Mutating a nanobody against a bacterial DUF5615 domain-containing protein

The target was a bacterial DUF5615 domain-containing protein, possibly a single domain of it, with this sequence: MKFLADENVPLPSAVLLRHLGWNVRHIAEDCPSEKDSAVMKIARDEERILITFDRDYGELIFKRMLPSPAGIIYLRFEPYYPSEAGEIIAGLIETGKINFMGKFTVIRNDGHIRQRPLPV

The starting binder was a nanobody (VHH), numbered sequentially along its chain: QVQLQESGGGLVQAGGSLRLSCAASGRTDDILSMGWFRQAPGKEREFVAAIFLLRGFPNYADSVKGRFTISRDNAKNTVYLQMNSLKPEDTAVYYCAARGVGLFGRRTFYWGQGTQVTVSS

Predicted complex (target, then binder):
């Protein structure tokens, strides 16, 4: 699995995921201040699962019908500390509870997780 | 329902060391991470350190990096915070916290009661 962390994802979450053996790019390291559509194009072209706190990607995929990346993880919570997002994602994968590939996944502040298939 | 019990707080001179412990009991199977926060009088609670339990991977606030070490003993459901080179600005109540997978709501952390650390000049 390969990931792209959006600019709003704290770097310690990307560092954690890299330490666990996943290929992770972070937008702020490579392409600071990129538009959402450009970020999504990078994720699509490199077959990466996009991680973001930005609500606008749902509109780009389902309303604007932009081509889908390998997956999207939309974090709808306020983190307590910088590595928290990385820990949640790693925990869900390593416990076998969630498959992020091909899915638009929403992780809510109340802990509820919803998934819908990405358009092909 | 997770209960967290801290121990090891106290009074120490600047440059000294303390080791905090936090034991988790109850429904511990879903805990992903444990860690420490602190709160000085008149200040907001701030992150100190956390450890991702499955892999033992730590993360630290910049203010304590290189001085504090978090570690785990999964057999005892216990984490430790080794605090070295203590400074007066480290004076605070230290709270243990635990985060679980199935508890993502507003109560995504379980909190301990806190243990006082006081660093004198």
């Amino acid at each position: 699995m390969k990931f792209l962390a959006d600019e709003n994802v704290p770097l310690p979450s990307a560092v954690l995921l890299r330490h666990l053996g996943w290929n992770v790019r972070h937008i702020a390291e490579d392409c600071p201040s990129e538009k959402d559509s450009a970020v999504m194009k990078i994720a699509r072209d490199e077959e990466r699962i996009l991680i973001t706190f930005d609500r606008d990607y749902g509109e780009l995929i389902f309303k604007r019908m932009l081509p889908s990346p390998a997956g999207i993880i939309y974090l709808r919570f306020e983190p307590y500390y910088p590595s928290e997002a990385g820990e949640i994602i790693a925990g869900l994968i390593e416990t076998g509870k969630i498959n992020f590939m091909g899915k638009f996944t929403v992780i809510r502040n109340d802990g509820h997780i919803r998934q819908r298939p990405l358009p092909v | 329902q997770v209960q967290l019990q801290e121990s090891g707080g106290g009074l120490v001179q600047a440059g000294g060391s303390l080791r905090l412990s936090c034991a988790a009991s109850g429904r511990t199977d879903d805990i992903l991470s444990m860690g420490w926060f602190r709160q000085a009088p008149g200040k907001e609670r701030e992150f100190v350190a956390a450890i991702f339990l499955l892999r033992g991977f730590p993360n630290y606030a910049d203010s304590v990096k290189g001085r504090f070490t978090i570690s785990r003993d999964n057999a005892k459901n216990t984490v430790y915070l080794q605090m070295n080179s203590l400074k007066p600005e480290d004076t605070a109540v230290y709270y243990c916290a635990a985060r679980g997978v199935g508890l993502f709501g507003r109560r995504t952390f379980y909190w301990g009661q806190g243990t006082q650390v006081t660093v004198s000049s």

All structures and binding effects described here were predicted by a computational model, and none was measured.

The first mutant was F52→V, in CDR2 of the binder, where the phenylalanine lay against the target's helical residues L16, L20, E87, A90 and G91. The modelled interaction got weaker, and the starting design remained the running best. Of those partners valine reached only E87, although the binder's L103 gained contact with target I113. The short side chain probably left a largely nonpolar patch uncovered.

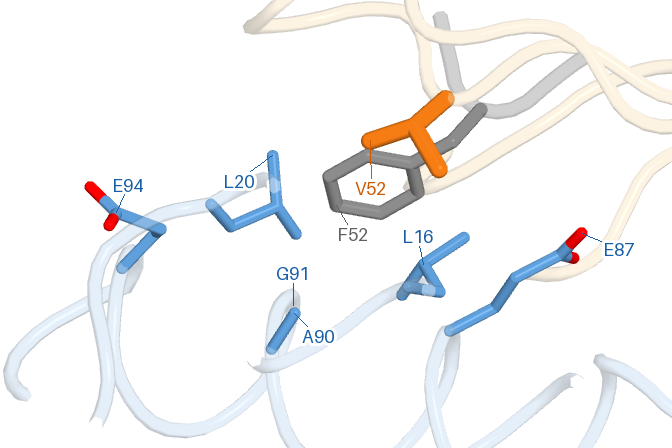
F52→V, with the old side chain in gray, the new one in orange, and target L16, L20, E87, A90, G91 and E94 in blue. Here and below, any dashes link polar atoms that lie close in one sampled model; the description keeps to bonds found in a majority of the models.

S33→R, in CDR1, replaced a serine that hydrogen-bonded to target E87. Predicted affinity fell sharply, and the mutation was dropped. The model could not place this mutant reliably. Arginine might seem a natural partner for a glutamate, but it may have been too long, or too costly to bury, in the space serine occupied.

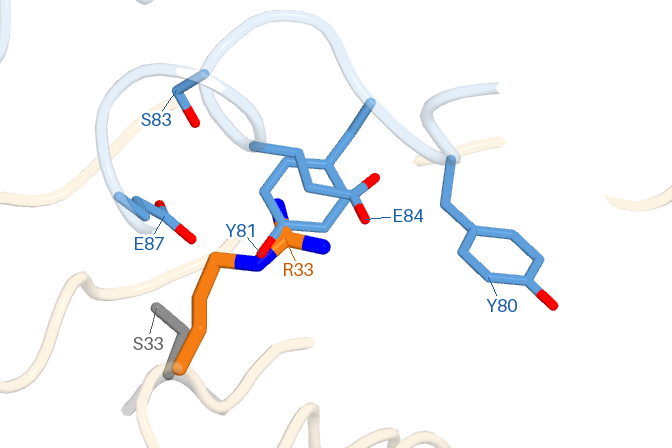
S33→R laid onto the earlier design's pose, with target Y80, Y81, S83, E84 and E87.

F57→W enlarged a CDR2 ring that rested on target L16 and H19. The mutant performed about as well as the running best in silico and was not kept. Tryptophan added target L20 to those contacts, but the pose shifted: the binder's L54 reached target E94, while S33 lost its hydrogen bond and F52 left target L16. Gains and losses seem to have cancelled.

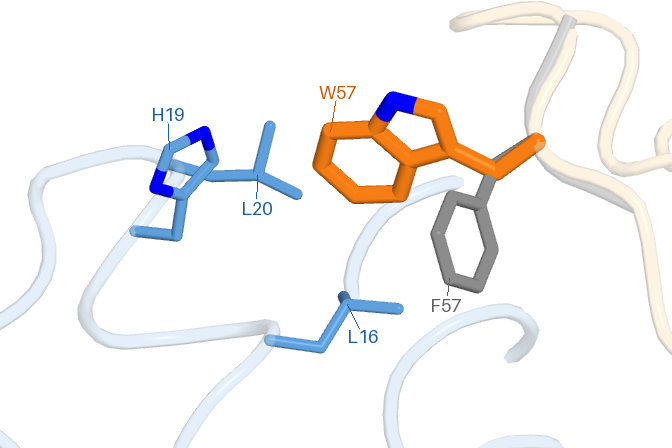
F57→W with the old binder laid onto the new pose, beside target L16, H19 and L20.

F52→I put a branched aliphatic group in place of the ring that covered target L16, L20, E87, A90 and G91. It was predicted to destabilize the complex and was set aside. Isoleucine held L16 and E87 but missed the rest, and a new hydrogen bond from the binder's R55 to the backbone of target L20 did not make up the difference. Hydrophobicity alone was apparently insufficient without the ring's breadth.

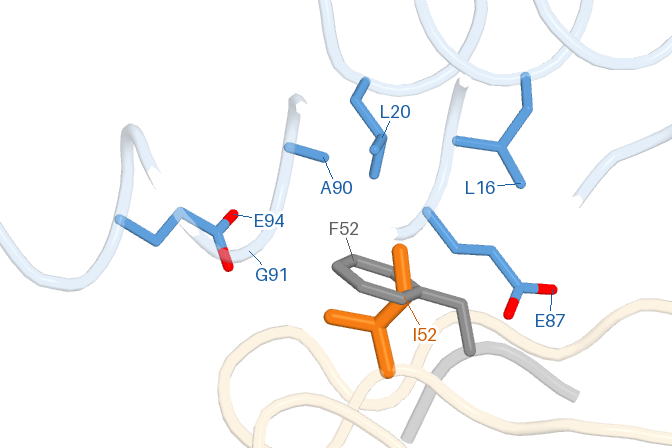
F52→I among target L16, L20, E87, A90, G91 and E94.

In CDR3, R99→K changed an arginine that lay along target E84 and I88 and formed a salt bridge with E84. Predicted affinity held steady, so arginine stayed. Lysine reproduced both the packing and the salt bridge, as might be expected of another long, positively charged side chain.

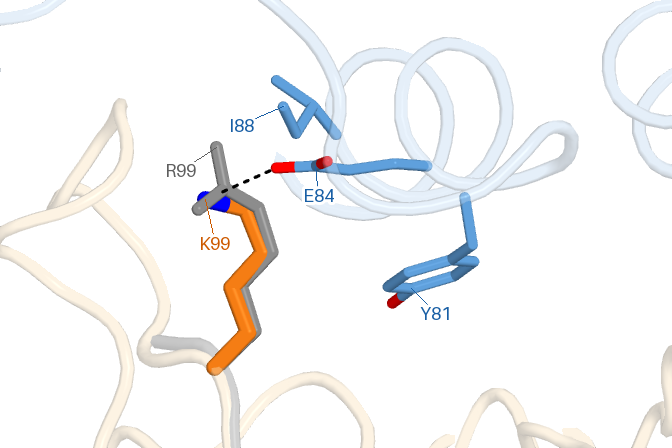
R99→K beside target Y81, E84 and I88.

F52→E exchanged the ring lying on target L16, L20, E87, A90 and G91 for an acid. This mutant underperformed badly in silico and was discarded. No dependable binding pose emerged. A carboxylate would be poorly suited to leucine and alanine neighbours, and the target's nearby E87 and E94 could have repelled it.

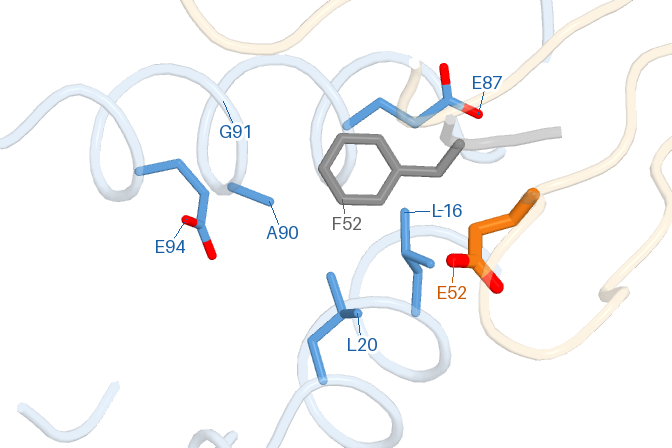
F52→E with target L16, L20, E87, A90, G91 and E94.

F109→W altered a CDR3 residue in contact with target Y80 and Y81. The modelled interaction was essentially unchanged, and the starting design still stood. Tryptophan kept both tyrosines and reached target E84, while the binder's L103 gained target I113 and F52 lost target L16. There was evidently room for a larger ring, but no net reward for it.

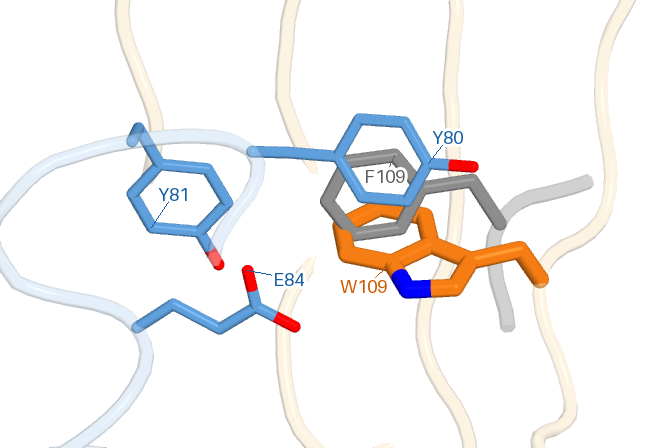
F109→W next to target Y80, Y81 and E84.

R99→F removed the charge from the residue that paired with target E84 and leaned on I88. Predicted affinity stayed about level, and the mutation was not adopted. Phenylalanine only grazed target Y81 and E84. The salt bridge therefore appeared dispensable, at least with a bulky replacement, though these light contacts do not explain why so little was lost.

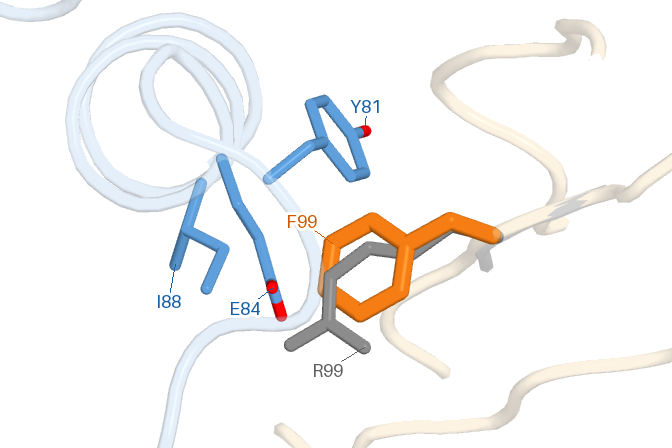
R99→F near target Y81, E84 and I88.

R107→L changed a CDR3 arginine that had no consistent contact with the target. The modelled interaction got stronger, and this mutant became the running best. Leucine settled against target I88, L92, G111 and I113, and its backbone hydrogen-bonded to that of G111. The binder's neighbouring R106 also engaged target G111 and the backbone of D110, while F47 and R99 gave up some packing. Leucine probably suited this hydrophobic site between helix and strand better than a charged group did, anchoring the loop where its backbone could pair with the target's.

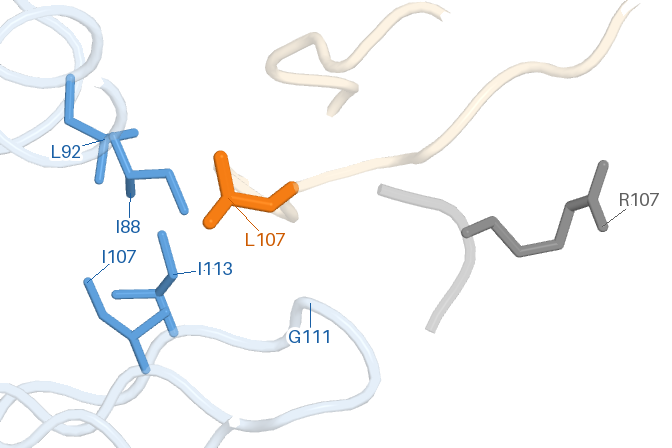
R107→L with the old binder laid onto the new pose, showing target I88, L92, I107, G111 and I113.

On that background, F52→H replaced a phenylalanine now touching target L20, E87 and A90. Predicted affinity dropped steeply, so phenylalanine was retained. Histidine kept L20 and made a hydrogen bond to target E94, but lost E87 and A90. A smaller, polar ring seems to have been a poor substitute for broad nonpolar cover, even with the added bond.

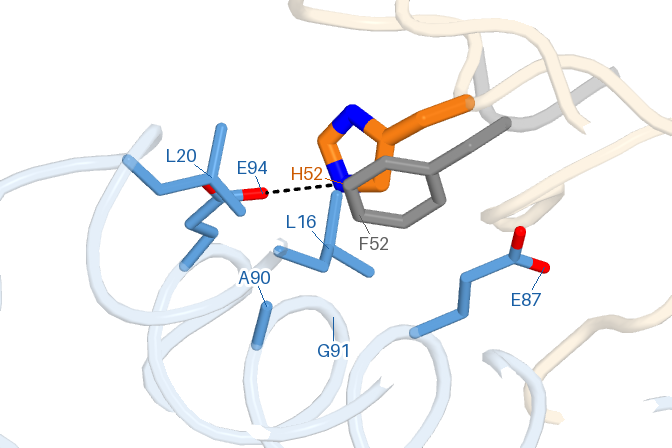
F52→H surrounded by target L16, L20, E87, A90, G91 and E94.

R106→K shortened the CDR3 residue that packed against target G111 and H112 and hydrogen-bonded to the backbone of D110. The mutant matched the running best in silico without displacing it. Lysine preserved the packing but not the hydrogen bond, which suggests that this bond contributed little.

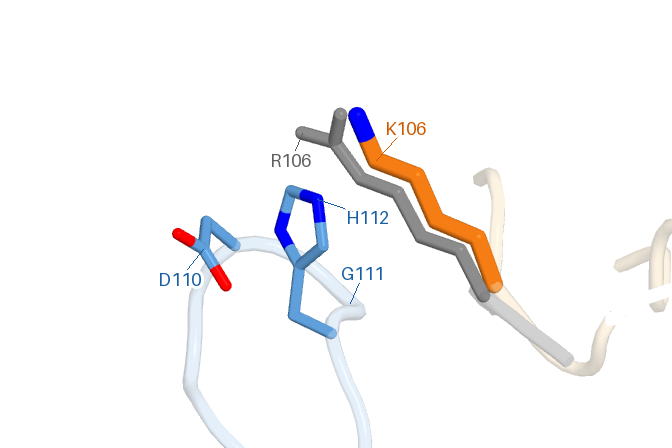
R106→K alongside target D110, G111 and H112.

R99→A cut back the side chain that formed a salt bridge with target E84 and touched I88. The mutation was predicted to destabilize the complex severely and was rejected. The model found no convincing pose. Since lysine and phenylalanine had both been tolerated, albeit before R107→L, the likelier need was bulk rather than charge, perhaps to fill space or support the CDR3 loop.

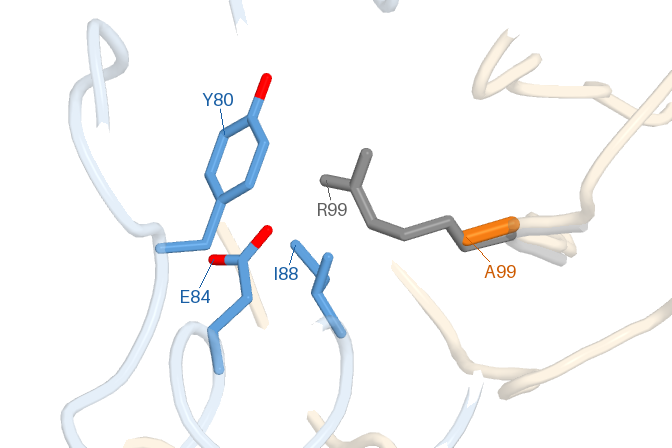
R99→A with target Y80, E84 and I88.

A50→W placed a large ring in CDR2 where a methyl group had met target Y81. The modelled interaction got much weaker, and alanine stayed. Tryptophan still packed against Y81 and made hydrogen bonds to target Y81 and E87, while the binder's R99 lost target I88. The contacts alone do not account for so large a fall, but the ring may have crowded a closely fitted part of the interface.

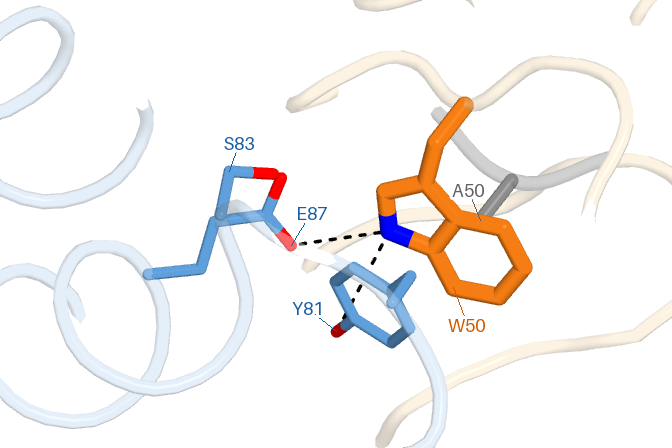
A50→W beside target Y81, S83 and E87.

F109→G removed the CDR3 ring that, in the running best, rested on target Y80. Predicted affinity hardly moved, and the mutation was not carried forward. Glycine made no lasting contact; the binder's S33 also lost its bond to target E87, and F52 lost target L20 and A90. Why these losses cost so little was unclear, but with both tryptophan and glycine tolerated, position 109 looked permissive.

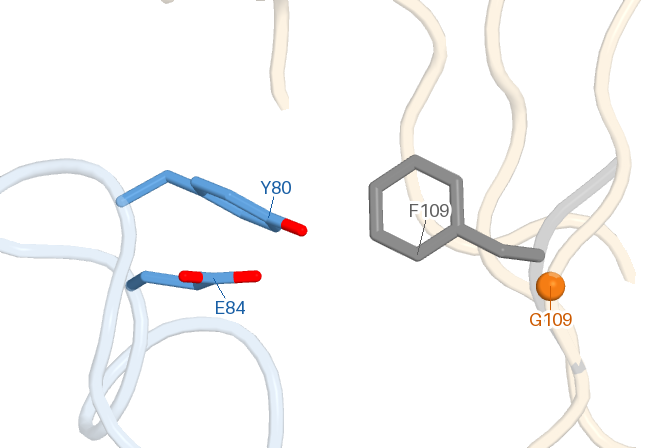
F109→G near target Y80 and E84.

V101→F enlarged a CDR3 residue that only brushed target L92 and T95. The mutant outperformed the running best in silico and took its place, now carrying both L107 and F101. The ring packed against target L92 and K97, and the binder's F37 regained target Y81. Phenylalanine probably spanned a gap that valine could not, extending the nonpolar contact around L92 that the binder's L107 already made.

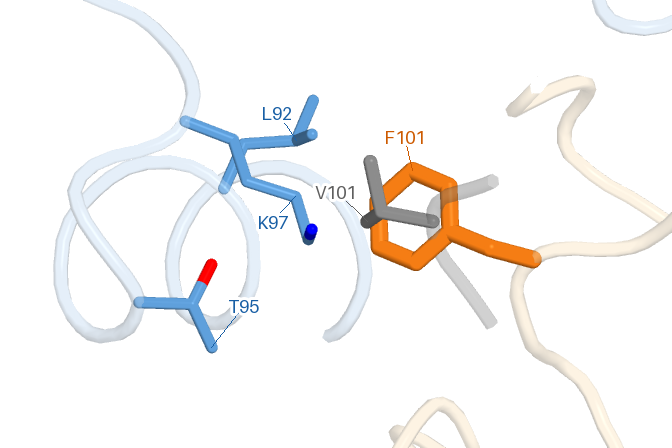
V101→F with target L92, T95 and K97.

D30→N neutralized a CDR1 aspartate in slight contact with target K97. The modelled interaction was neither stronger nor weaker to any clear degree, so aspartate remained. Asparagine touched K97 just as lightly, suggesting that the charge pairing mattered little at this edge of the interface.

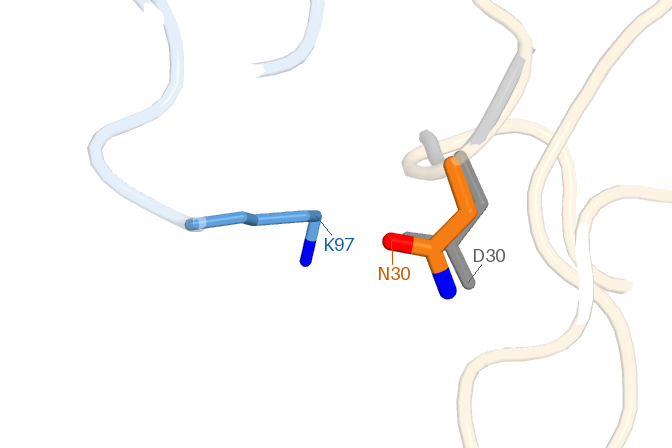
D30→N next to target K97.

S33→I swapped the CDR1 hydroxyl that hydrogen-bonded to target E87 for a branched nonpolar group. Predicted affinity rose, making this mutant the running best. Isoleucine made only glancing contact with target Y81, E87 and I88. Elsewhere, the binder's L32 gained target L92 and F47 gained target Y80, but F37 lost target Y81, F52 lost target L20 and A90, and R27 came close to the like-charged target K97. These mixed changes did not clearly explain the gain. Isoleucine may have filled a small space that could not accommodate arginine's length and charge.

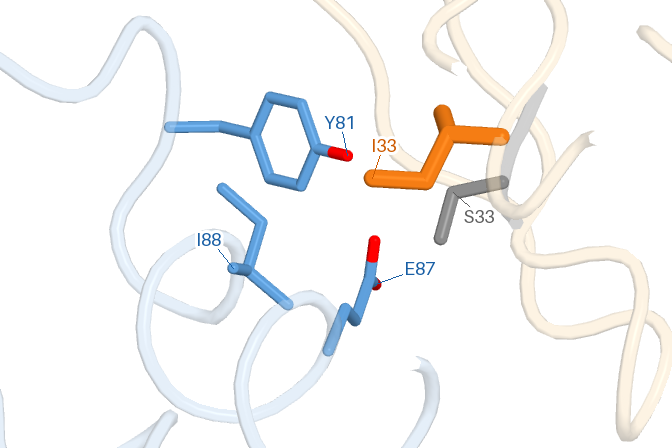
S33→I among target Y81, E87 and I88.

The best design overall combined R107→L, V101→F and S33→I. It far outperformed the starting nanobody in silico, with a confidently predicted interface, and had this sequence: QVQLQESGGGLVQAGGSLRLSCAASGRTDDILIMGWFRQAPGKEREFVAAIFLLRGFPNYADSVKGRFTISRDNAKNTVYLQMNSLKPEDTAVYYCAARGFGLFGRLTFYWGQGTQVTVSS

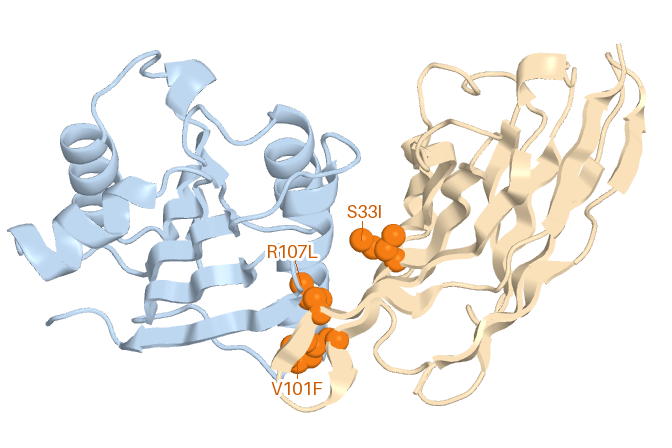
The whole final complex, with the target in pale blue, the binder in pale orange and the side chains that differ from the start as orange spheres.

Taken together, the predictions favored nonpolar side chains on the target's hydrophobic surface around I88, L92 and I113. Leucine at binder position 107 covered that surface and paired its backbone with target G111, while phenylalanine at 101 reached target L92, T95, K97, I98 and I113 in the final model. Binder position 52, facing the helices near target L16 and E87, favored phenylalanine over every replacement tried. Position 33 did best with a compact hydrophobic residue, position 50 did far better with alanine than with tryptophan against target Y81, and position 99, beside target E84, appeared to need a large side chain but not necessarily a charged one.

The predictions argued against smaller, polar or acidic residues at binder position 52, arginine at 33, a bulky ring at 50 and alanine at 99. The mutations tried at 30, 57, 106 and 109 made little difference. In these models, a side-chain hydrogen bond or salt bridge was a poor guide to affinity, and well-fitted nonpolar packing was the more promising thing to pursue.